# Reshaping a nanobody against a VapC family toxin

The surface our nanobody covered was a patch of helices and connecting loops, with hydrophobic and charged side chains close together. It belonged to a bacterial VapC family toxin, from a type II toxin-antitoxin system.

Our target: MIGIDTNVLVRLVVRDDEPQFQAAYALFQNESIWIADSVVLETEWVLRYAYAYSRQEIVQTFRRLFGLKQVHLTDSARMHQVLAWHEQGLDVADALHMAASRSAKGFASFDQKLVKRAHALGMPFVQDLNS

Our starting nanobody: QVQLVESGGGSVQAGGSLRLSCVASGDISRRAVIGWFRQAPGKEREGVAALQLSFGNTYYADSVKGRFTVSLDNAKNTVYLQMNSLKPEDTALYYCAALLPLNLFIFEAEFYDYWGQGTQVTVSA

Backbone model:
């Protein structure tokens, strides 16, 4: 099993550099691939910021990519929940932080919009520290 | 919510040319890949050409390189497959298909989300 960085993952997804795509694709064909949660977060940021991917495009891309048998994540079920929340309006980073904190008694934030969205999605453990 | 409609199939003598059209409707991502596939009787469906909408890159199977050209008319939401120097072995049912939004496995039919009905191309000796 081999871990990949953000640039390798971006080349695979976007395919805007054919030589680098072919090198990354050859690795994908011959190895099981580990994608750390930090790489997922950075990749989302790059796709959104550098390539103007929409929310729907991010969700569809990641669902398809993370569904491949060669791809291994820290917690696949948790990441699929993160994508479902992202589809419903949460930023990927916020959704992941909250999903990774589900065993804690609560999740605190100063971001009133985040707290409101989390409550609307049925997550009452999220606390607005401004109130 | 994506629909694809092929047209332009027909019969032609070996050495001739045809141009297939794939008209796309609905919400097609600008990141989609539009692929052309063909299936001859008794054979598996095979990818022949693909167009990456985001960067305009084109890809071809070895069997059609130099003879087939894929192109896009943005104003008409239409992808064309220009087929020149046709051979009897090019006889097949031709499909266009859309892959969203991943650039892996562009010649693997099982990864394509949306398919047209197909248009028949027959090349006589």

Numbering ran sequentially along each chain, not by an antibody scheme. Every structure and outcome here was computed, and none was measured.

## 1. Positions 101 and 104

In the binder's CDR3, Pro101 touched target Gln60 and Thr61, while Leu104 lay against target Leu12, Phe21 and Tyr25. It was through p.Pro101Val and p.Leu104Met that the binder was modified, and its predicted affinity rose sharply.

Val101 gave up a backbone hydrogen bond to target Thr61 but reached Glu57 and Arg64, and the longer Met104 added target Phe28. Fuller packing probably helped, and this became the current lead.

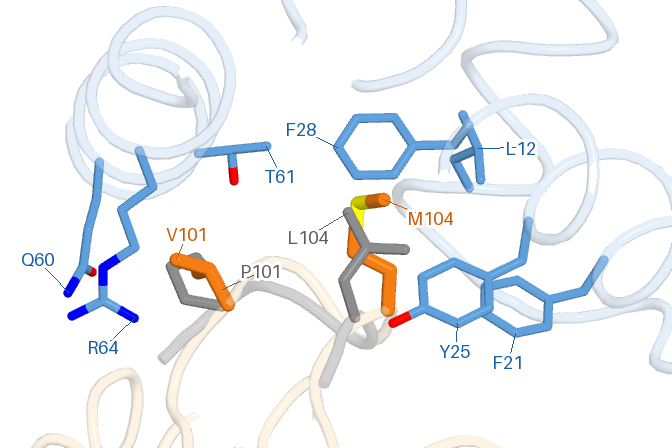
Edits p.Pro101Val and p.Leu104Met, with old side chains gray, new ones orange, and target residues, including Phe28 and Arg64, blue. Throughout, dashed lines are the polar contacts of just the one model drawn; only those that persist from model to model count as bonds in the text.

## 2. Positions 31 and 32

Consider p.Arg31Asn and p.Ala32Met, in CDR1. Arg31 had touched target Tyr53, hydrogen-bonded to the Tyr51 and Ala52 backbone, and salt-bridged Glu57; Ala32 had no lasting contact. Predicted affinity was raised, and both edits were kept.

Asn31 still touched target Tyr53 and hydrogen-bonded to Glu57, suggesting that a compact polar group sufficed. Met32 found no steady partner.

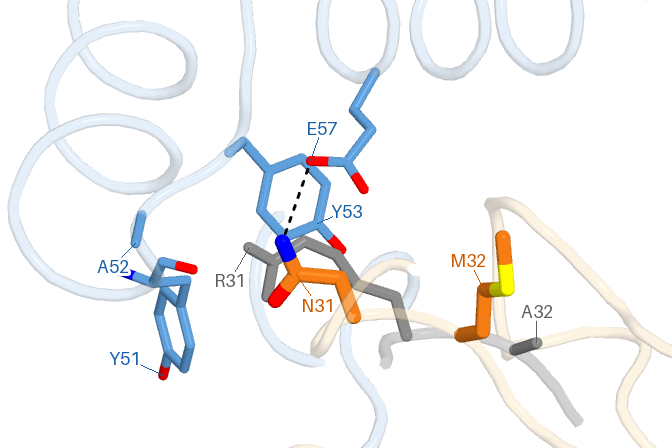
Edits p.Arg31Asn and p.Ala32Met with target Tyr53 and Glu57.

## 3. Positions 29 and 31

Binder Ser29 and Asn31 both hydrogen-bonded to target Glu57. The variant with p.Ser29Asn and p.Asn31Leu gave a large loss in predicted affinity and was dropped.

It could not be placed reliably on the target. Leucine's side chain cannot hydrogen-bond, which may have mattered here.

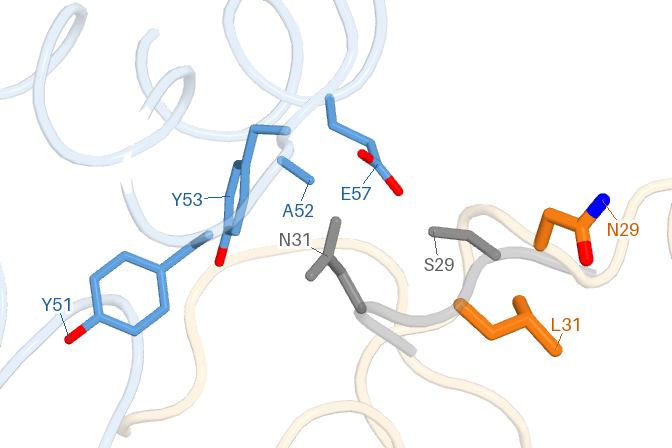
Edits p.Ser29Asn and p.Asn31Leu, laid onto the earlier pose, with target Tyr53 and Glu57.

## 4. Positions 59 and 106

CDR2's Tyr59 touched target Arg15 and Glu18 and hydrogen-bonded to the Arg15 backbone; CDR3's Ile106 also touched that arginine. Through p.Tyr59Phe and p.Ile106Thr, predicted affinity fell, so the current lead stood.

Phe59 kept the packing without the hydrogen bond, and Thr106 only grazed target Arg15. Either loss could have been responsible.

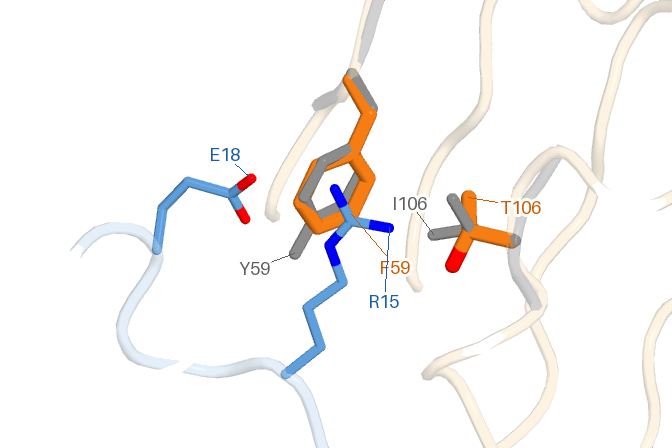
Edits p.Tyr59Phe and p.Ile106Thr with target Arg15 and Glu18.

## 5. Positions 106 and 111

Consider p.Ile106Val and p.Phe111Trp, in CDR3. Ile106 had rested on target Arg15, and Phe111's backbone had hydrogen-bonded to target Arg64. Modelled affinity was raised, making this the current lead.

Val106 kept its contact. Trp111 lost the hydrogen bond but lay against target Arg64 and Leu68, where its broader ring plausibly buried more surface.

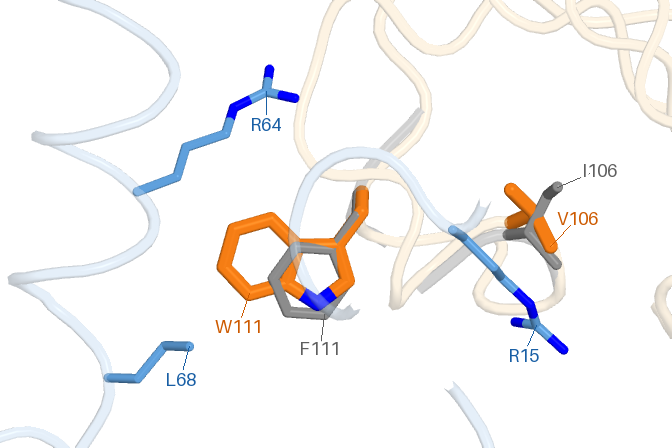
Edits p.Ile106Val and p.Phe111Trp with target Arg15, Arg64 and Leu68.

## 6. Positions 101 and 111

Binder Val101 and Trp111 both pressed against target Arg64. The variant with p.Val101Met and p.Trp111Tyr showed a large predicted affinity loss and was set aside.

Both replacements kept their other packing partners but let go of that arginine, a likely source of the cost.

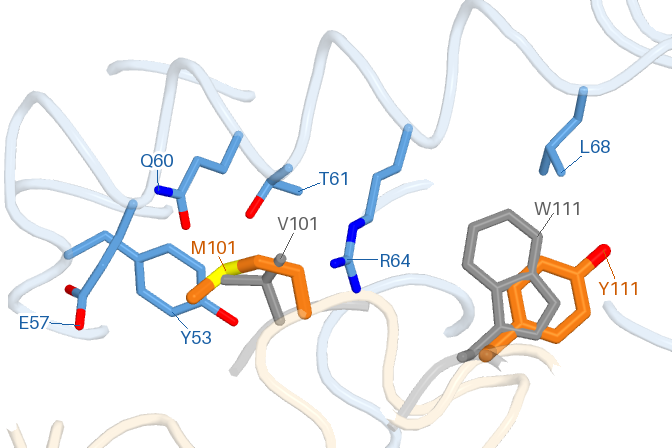
Edits p.Val101Met and p.Trp111Tyr with target Thr61, Arg64 and Leu68.

## 7. Positions 99 and 105

In CDR3, Leu99 brushed target Arg64 and Phe105 touched target Leu68. The binder was modified through p.Leu99Glu and p.Phe105Ile, and its predicted affinity fell steeply. Neither edit was kept.

Glutamate near arginine might have looked attractive, but no dependable pose emerged, so contacts could not explain the result.

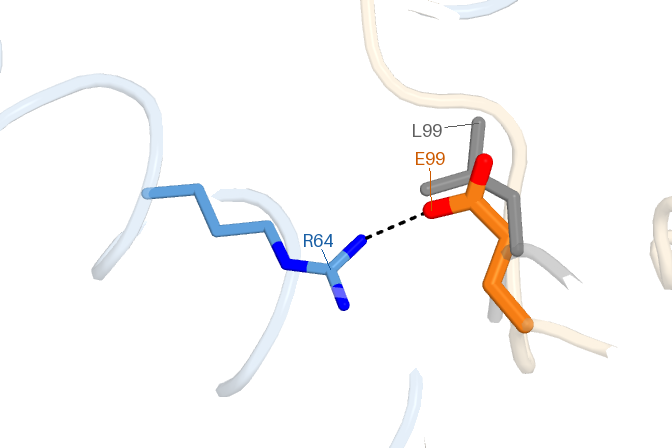
Edit p.Leu99Glu with target Arg64.

## 8. Positions 101 and 113

Take p.Val101Ser and p.Asp113Asn. Val101 had lain along target Glu57, Gln60, Thr61 and Arg64, and CDR3's Asp113 had salt-bridged that arginine. Computed affinity was greatly lowered, and the current lead stayed.

Ser101 touched target Tyr53 and hydrogen-bonded to Thr61, while Asn113 bonded to target Gln60. These apparently could not replace the lost packing and charge pairing.

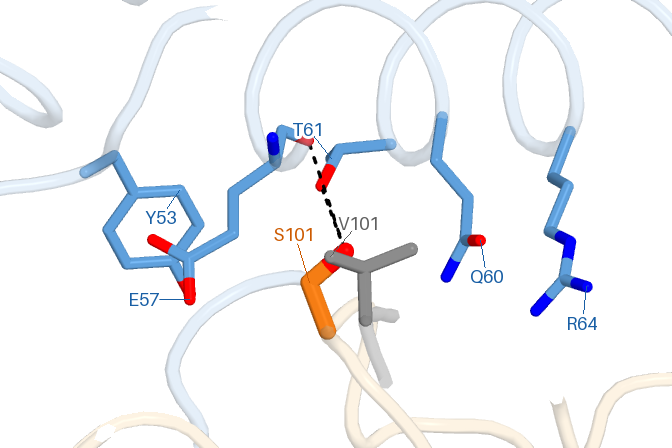
Edit p.Val101Ser with target Tyr53, Thr61 and Arg64.

## 9. Positions 102 and 104

Binder Leu102 touched target Val13 and Arg64, while Met104 sat among target Leu12, Phe21, Tyr25 and Phe28. The variant with p.Leu102Tyr and p.Met104Tyr brought a large predicted affinity loss and was discarded.

Its placement was uncertain; perhaps two bulky, rigid rings could not fit.

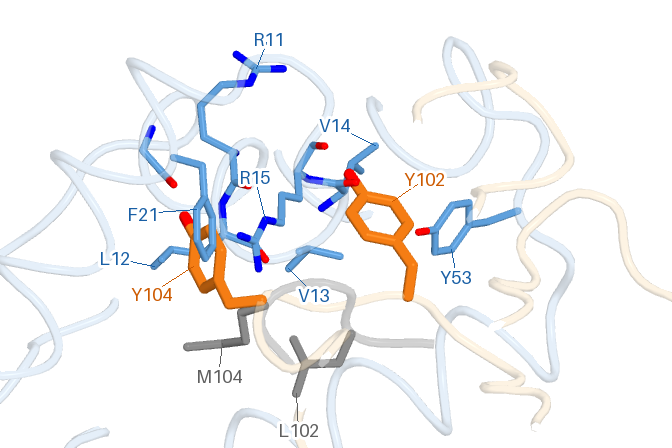
Edits p.Leu102Tyr and p.Met104Tyr, laid onto the earlier pose, with target Leu12, Val13 and Phe21.

## 10. Positions 52 and 59

In CDR2, Gln52 skimmed target Val14 and Tyr59 held target Arg15. Through p.Gln52Ile and p.Tyr59Asp, predicted affinity fell far below the current lead's.

Ile52 touched target Arg15 and Asp59 salt-bridged it. That seemingly did not repay the loss of tyrosine's packing and hydrogen bond, or of some contacts at binder Asn31.

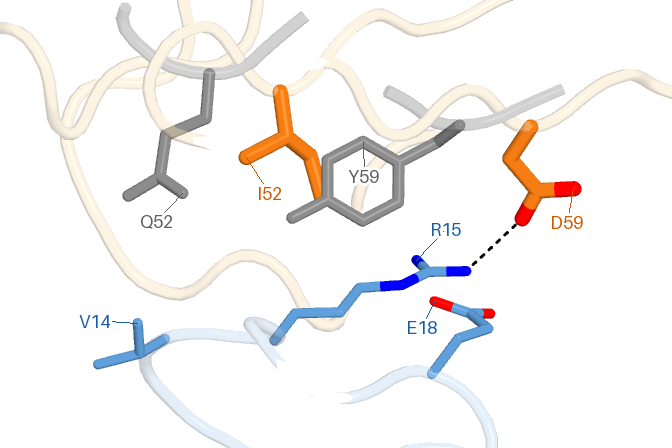
Edits p.Gln52Ile and p.Tyr59Asp with target Val14, Arg15 and Glu18.

## 11. Positions 101 and 102

Consider p.Val101Gly and p.Leu102Phe, at neighbours that had both touched target Arg64. Predicted affinity was lowered, and neither was retained.

Phe102 left target Val13 and lay against Thr61, Arg64 and Leu65. Gly101 made only a backbone hydrogen bond to target Tyr53, so the ring probably failed to compensate for the missing valine.

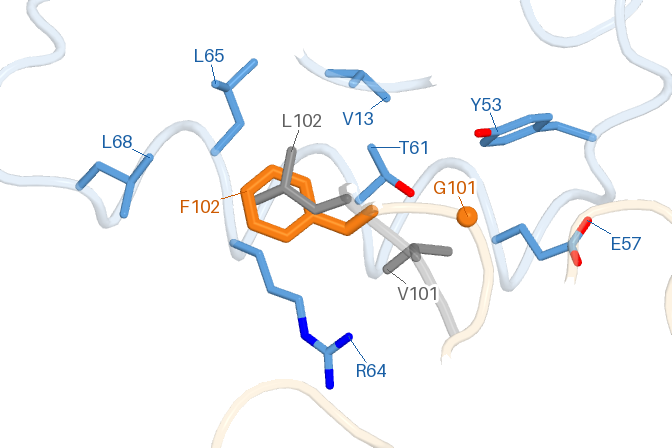
Edits p.Val101Gly and p.Leu102Phe with target Tyr53, Thr61, Arg64 and Leu65.

## 12. Positions 101 and 104

Binder Val101 reached target Arg64; Met104 reached target Phe28 and shared a backbone hydrogen bond with Leu12. The variant with p.Val101Pro and p.Met104Ile showed a large predicted affinity loss and went no further.

Those contacts all disappeared, although Pro101 gained target Tyr53. Isoleucine was presumably too short to fill methionine's place.

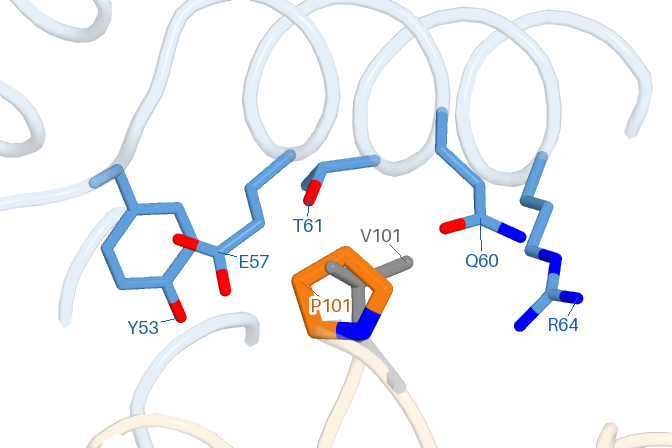
Edit p.Val101Pro with target Tyr53, Thr61 and Arg64.

## 13. Positions 101 and 104

The same binder residues, touching target Arg64 and Phe28, were returned to their starting identities through p.Val101Pro and p.Met104Leu. Predicted affinity fell sharply, and the current lead remained.

Again both contacts vanished, supporting our reading of round 1 without separating the two edits.

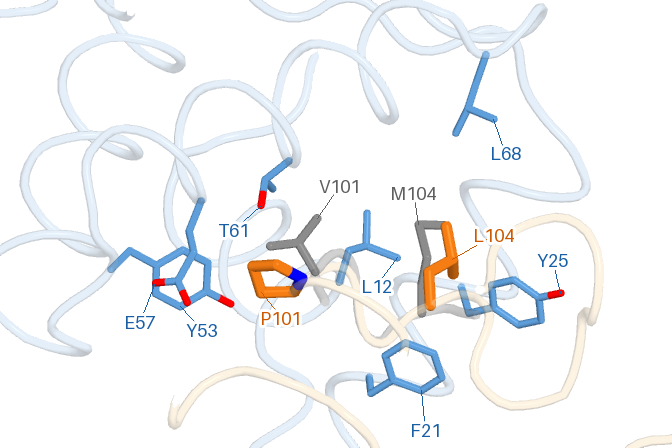
Edits p.Val101Pro and p.Met104Leu with target Phe21, Tyr25, Tyr53 and Thr61.

## 14. Positions 31 and 104

Now take p.Asn31Val and p.Met104Leu. Asn31 had hydrogen-bonded to target Ala52 and Glu57, and Met104 had nestled in the target's aromatic cluster. Expected affinity was greatly lowered, and the pair was dropped.

No trustworthy pose emerged. Lost hydrogen bonding and shorter reach were both plausible causes.

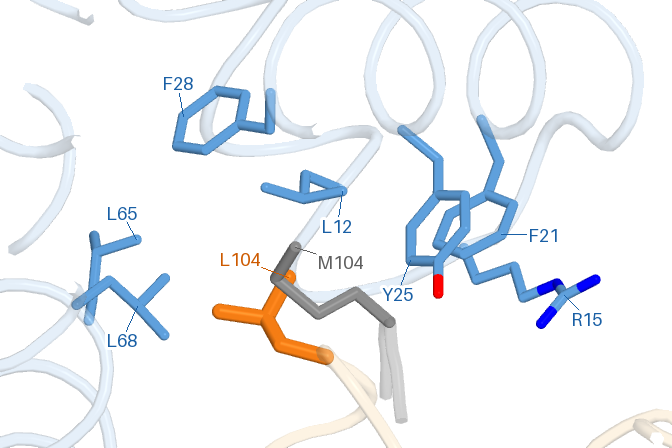
Edit p.Met104Leu with target Leu12, Phe21, Tyr25 and Phe28.

## 15. Positions 59 and 103

Binder Tyr59 and Asn103 hydrogen-bonded to the target backbone at Arg15 and Val14, respectively. The variant with p.Tyr59Leu and p.Asn103Ile gave a predicted affinity loss and was not kept.

Leu59 still touched target Arg15, and Ile103 lay along target Val13 to Arg15. Both bonds were gone, however, suggesting that this exposed backbone preferred polar partners.

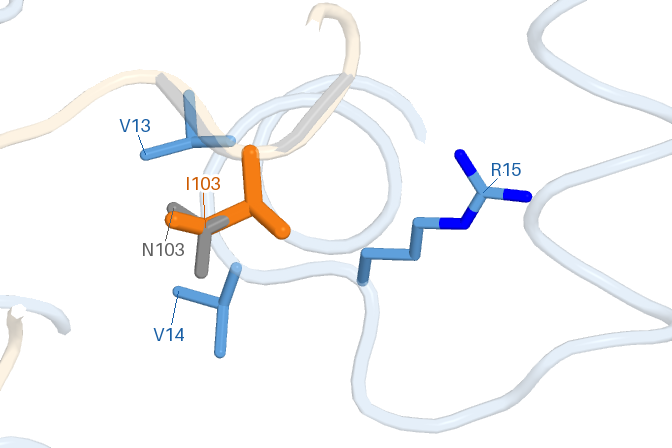
Edit p.Asn103Ile with target Val13, Val14 and Arg15.

## What this target wanted

The best design came from round 5, with predicted affinity far above the start's. It carried p.Arg31Asn, p.Ala32Met, p.Pro101Val, p.Leu104Met, p.Ile106Val and p.Phe111Trp.

Its sequence: QVQLVESGGGSVQAGGSLRLSCVASGDISRNMVIGWFRQAPGKEREGVAALQLSFGNTYYADSVKGRFTVSLDNAKNTVYLQMNSLKPEDTALYYCAALLVLNMFVFEAEWYDYWGQGTQVTVSA

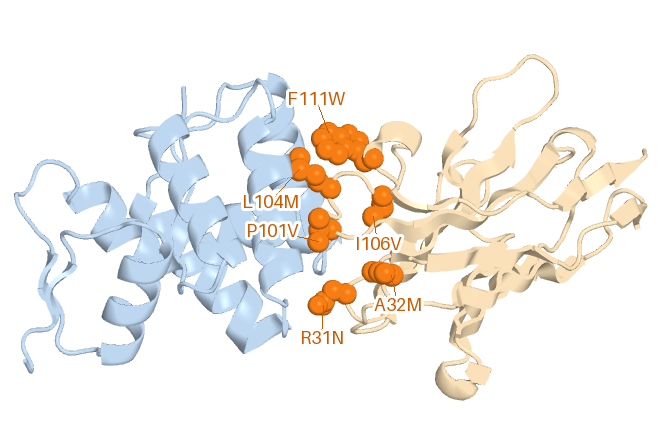
The final complex, with the target pale blue, the binder pale orange, and side chains differing from the start as orange spheres.

Because edits came in pairs, each positional lesson remained an inference. The predictions favored an interface carried by CDR3: compact, branched valine at 101 against the helix, leucine at 102, and long, flexible methionine at 104 reaching target Phe28. They favored surrounding target Arg64, with a broad aromatic at binder position 111 and an acid at 113, and keeping hydrophobic residues at 105 and 106.

Elsewhere they favored hydrogen-bonding side chains: binder Asn31 facing target Ala52 and Glu57, and binder Tyr59 and Asn103 facing the target backbone. They disfavored making those positions purely hydrophobic, placing tyrosines at 102 and 104 together, or trading established packing for a new polar contact.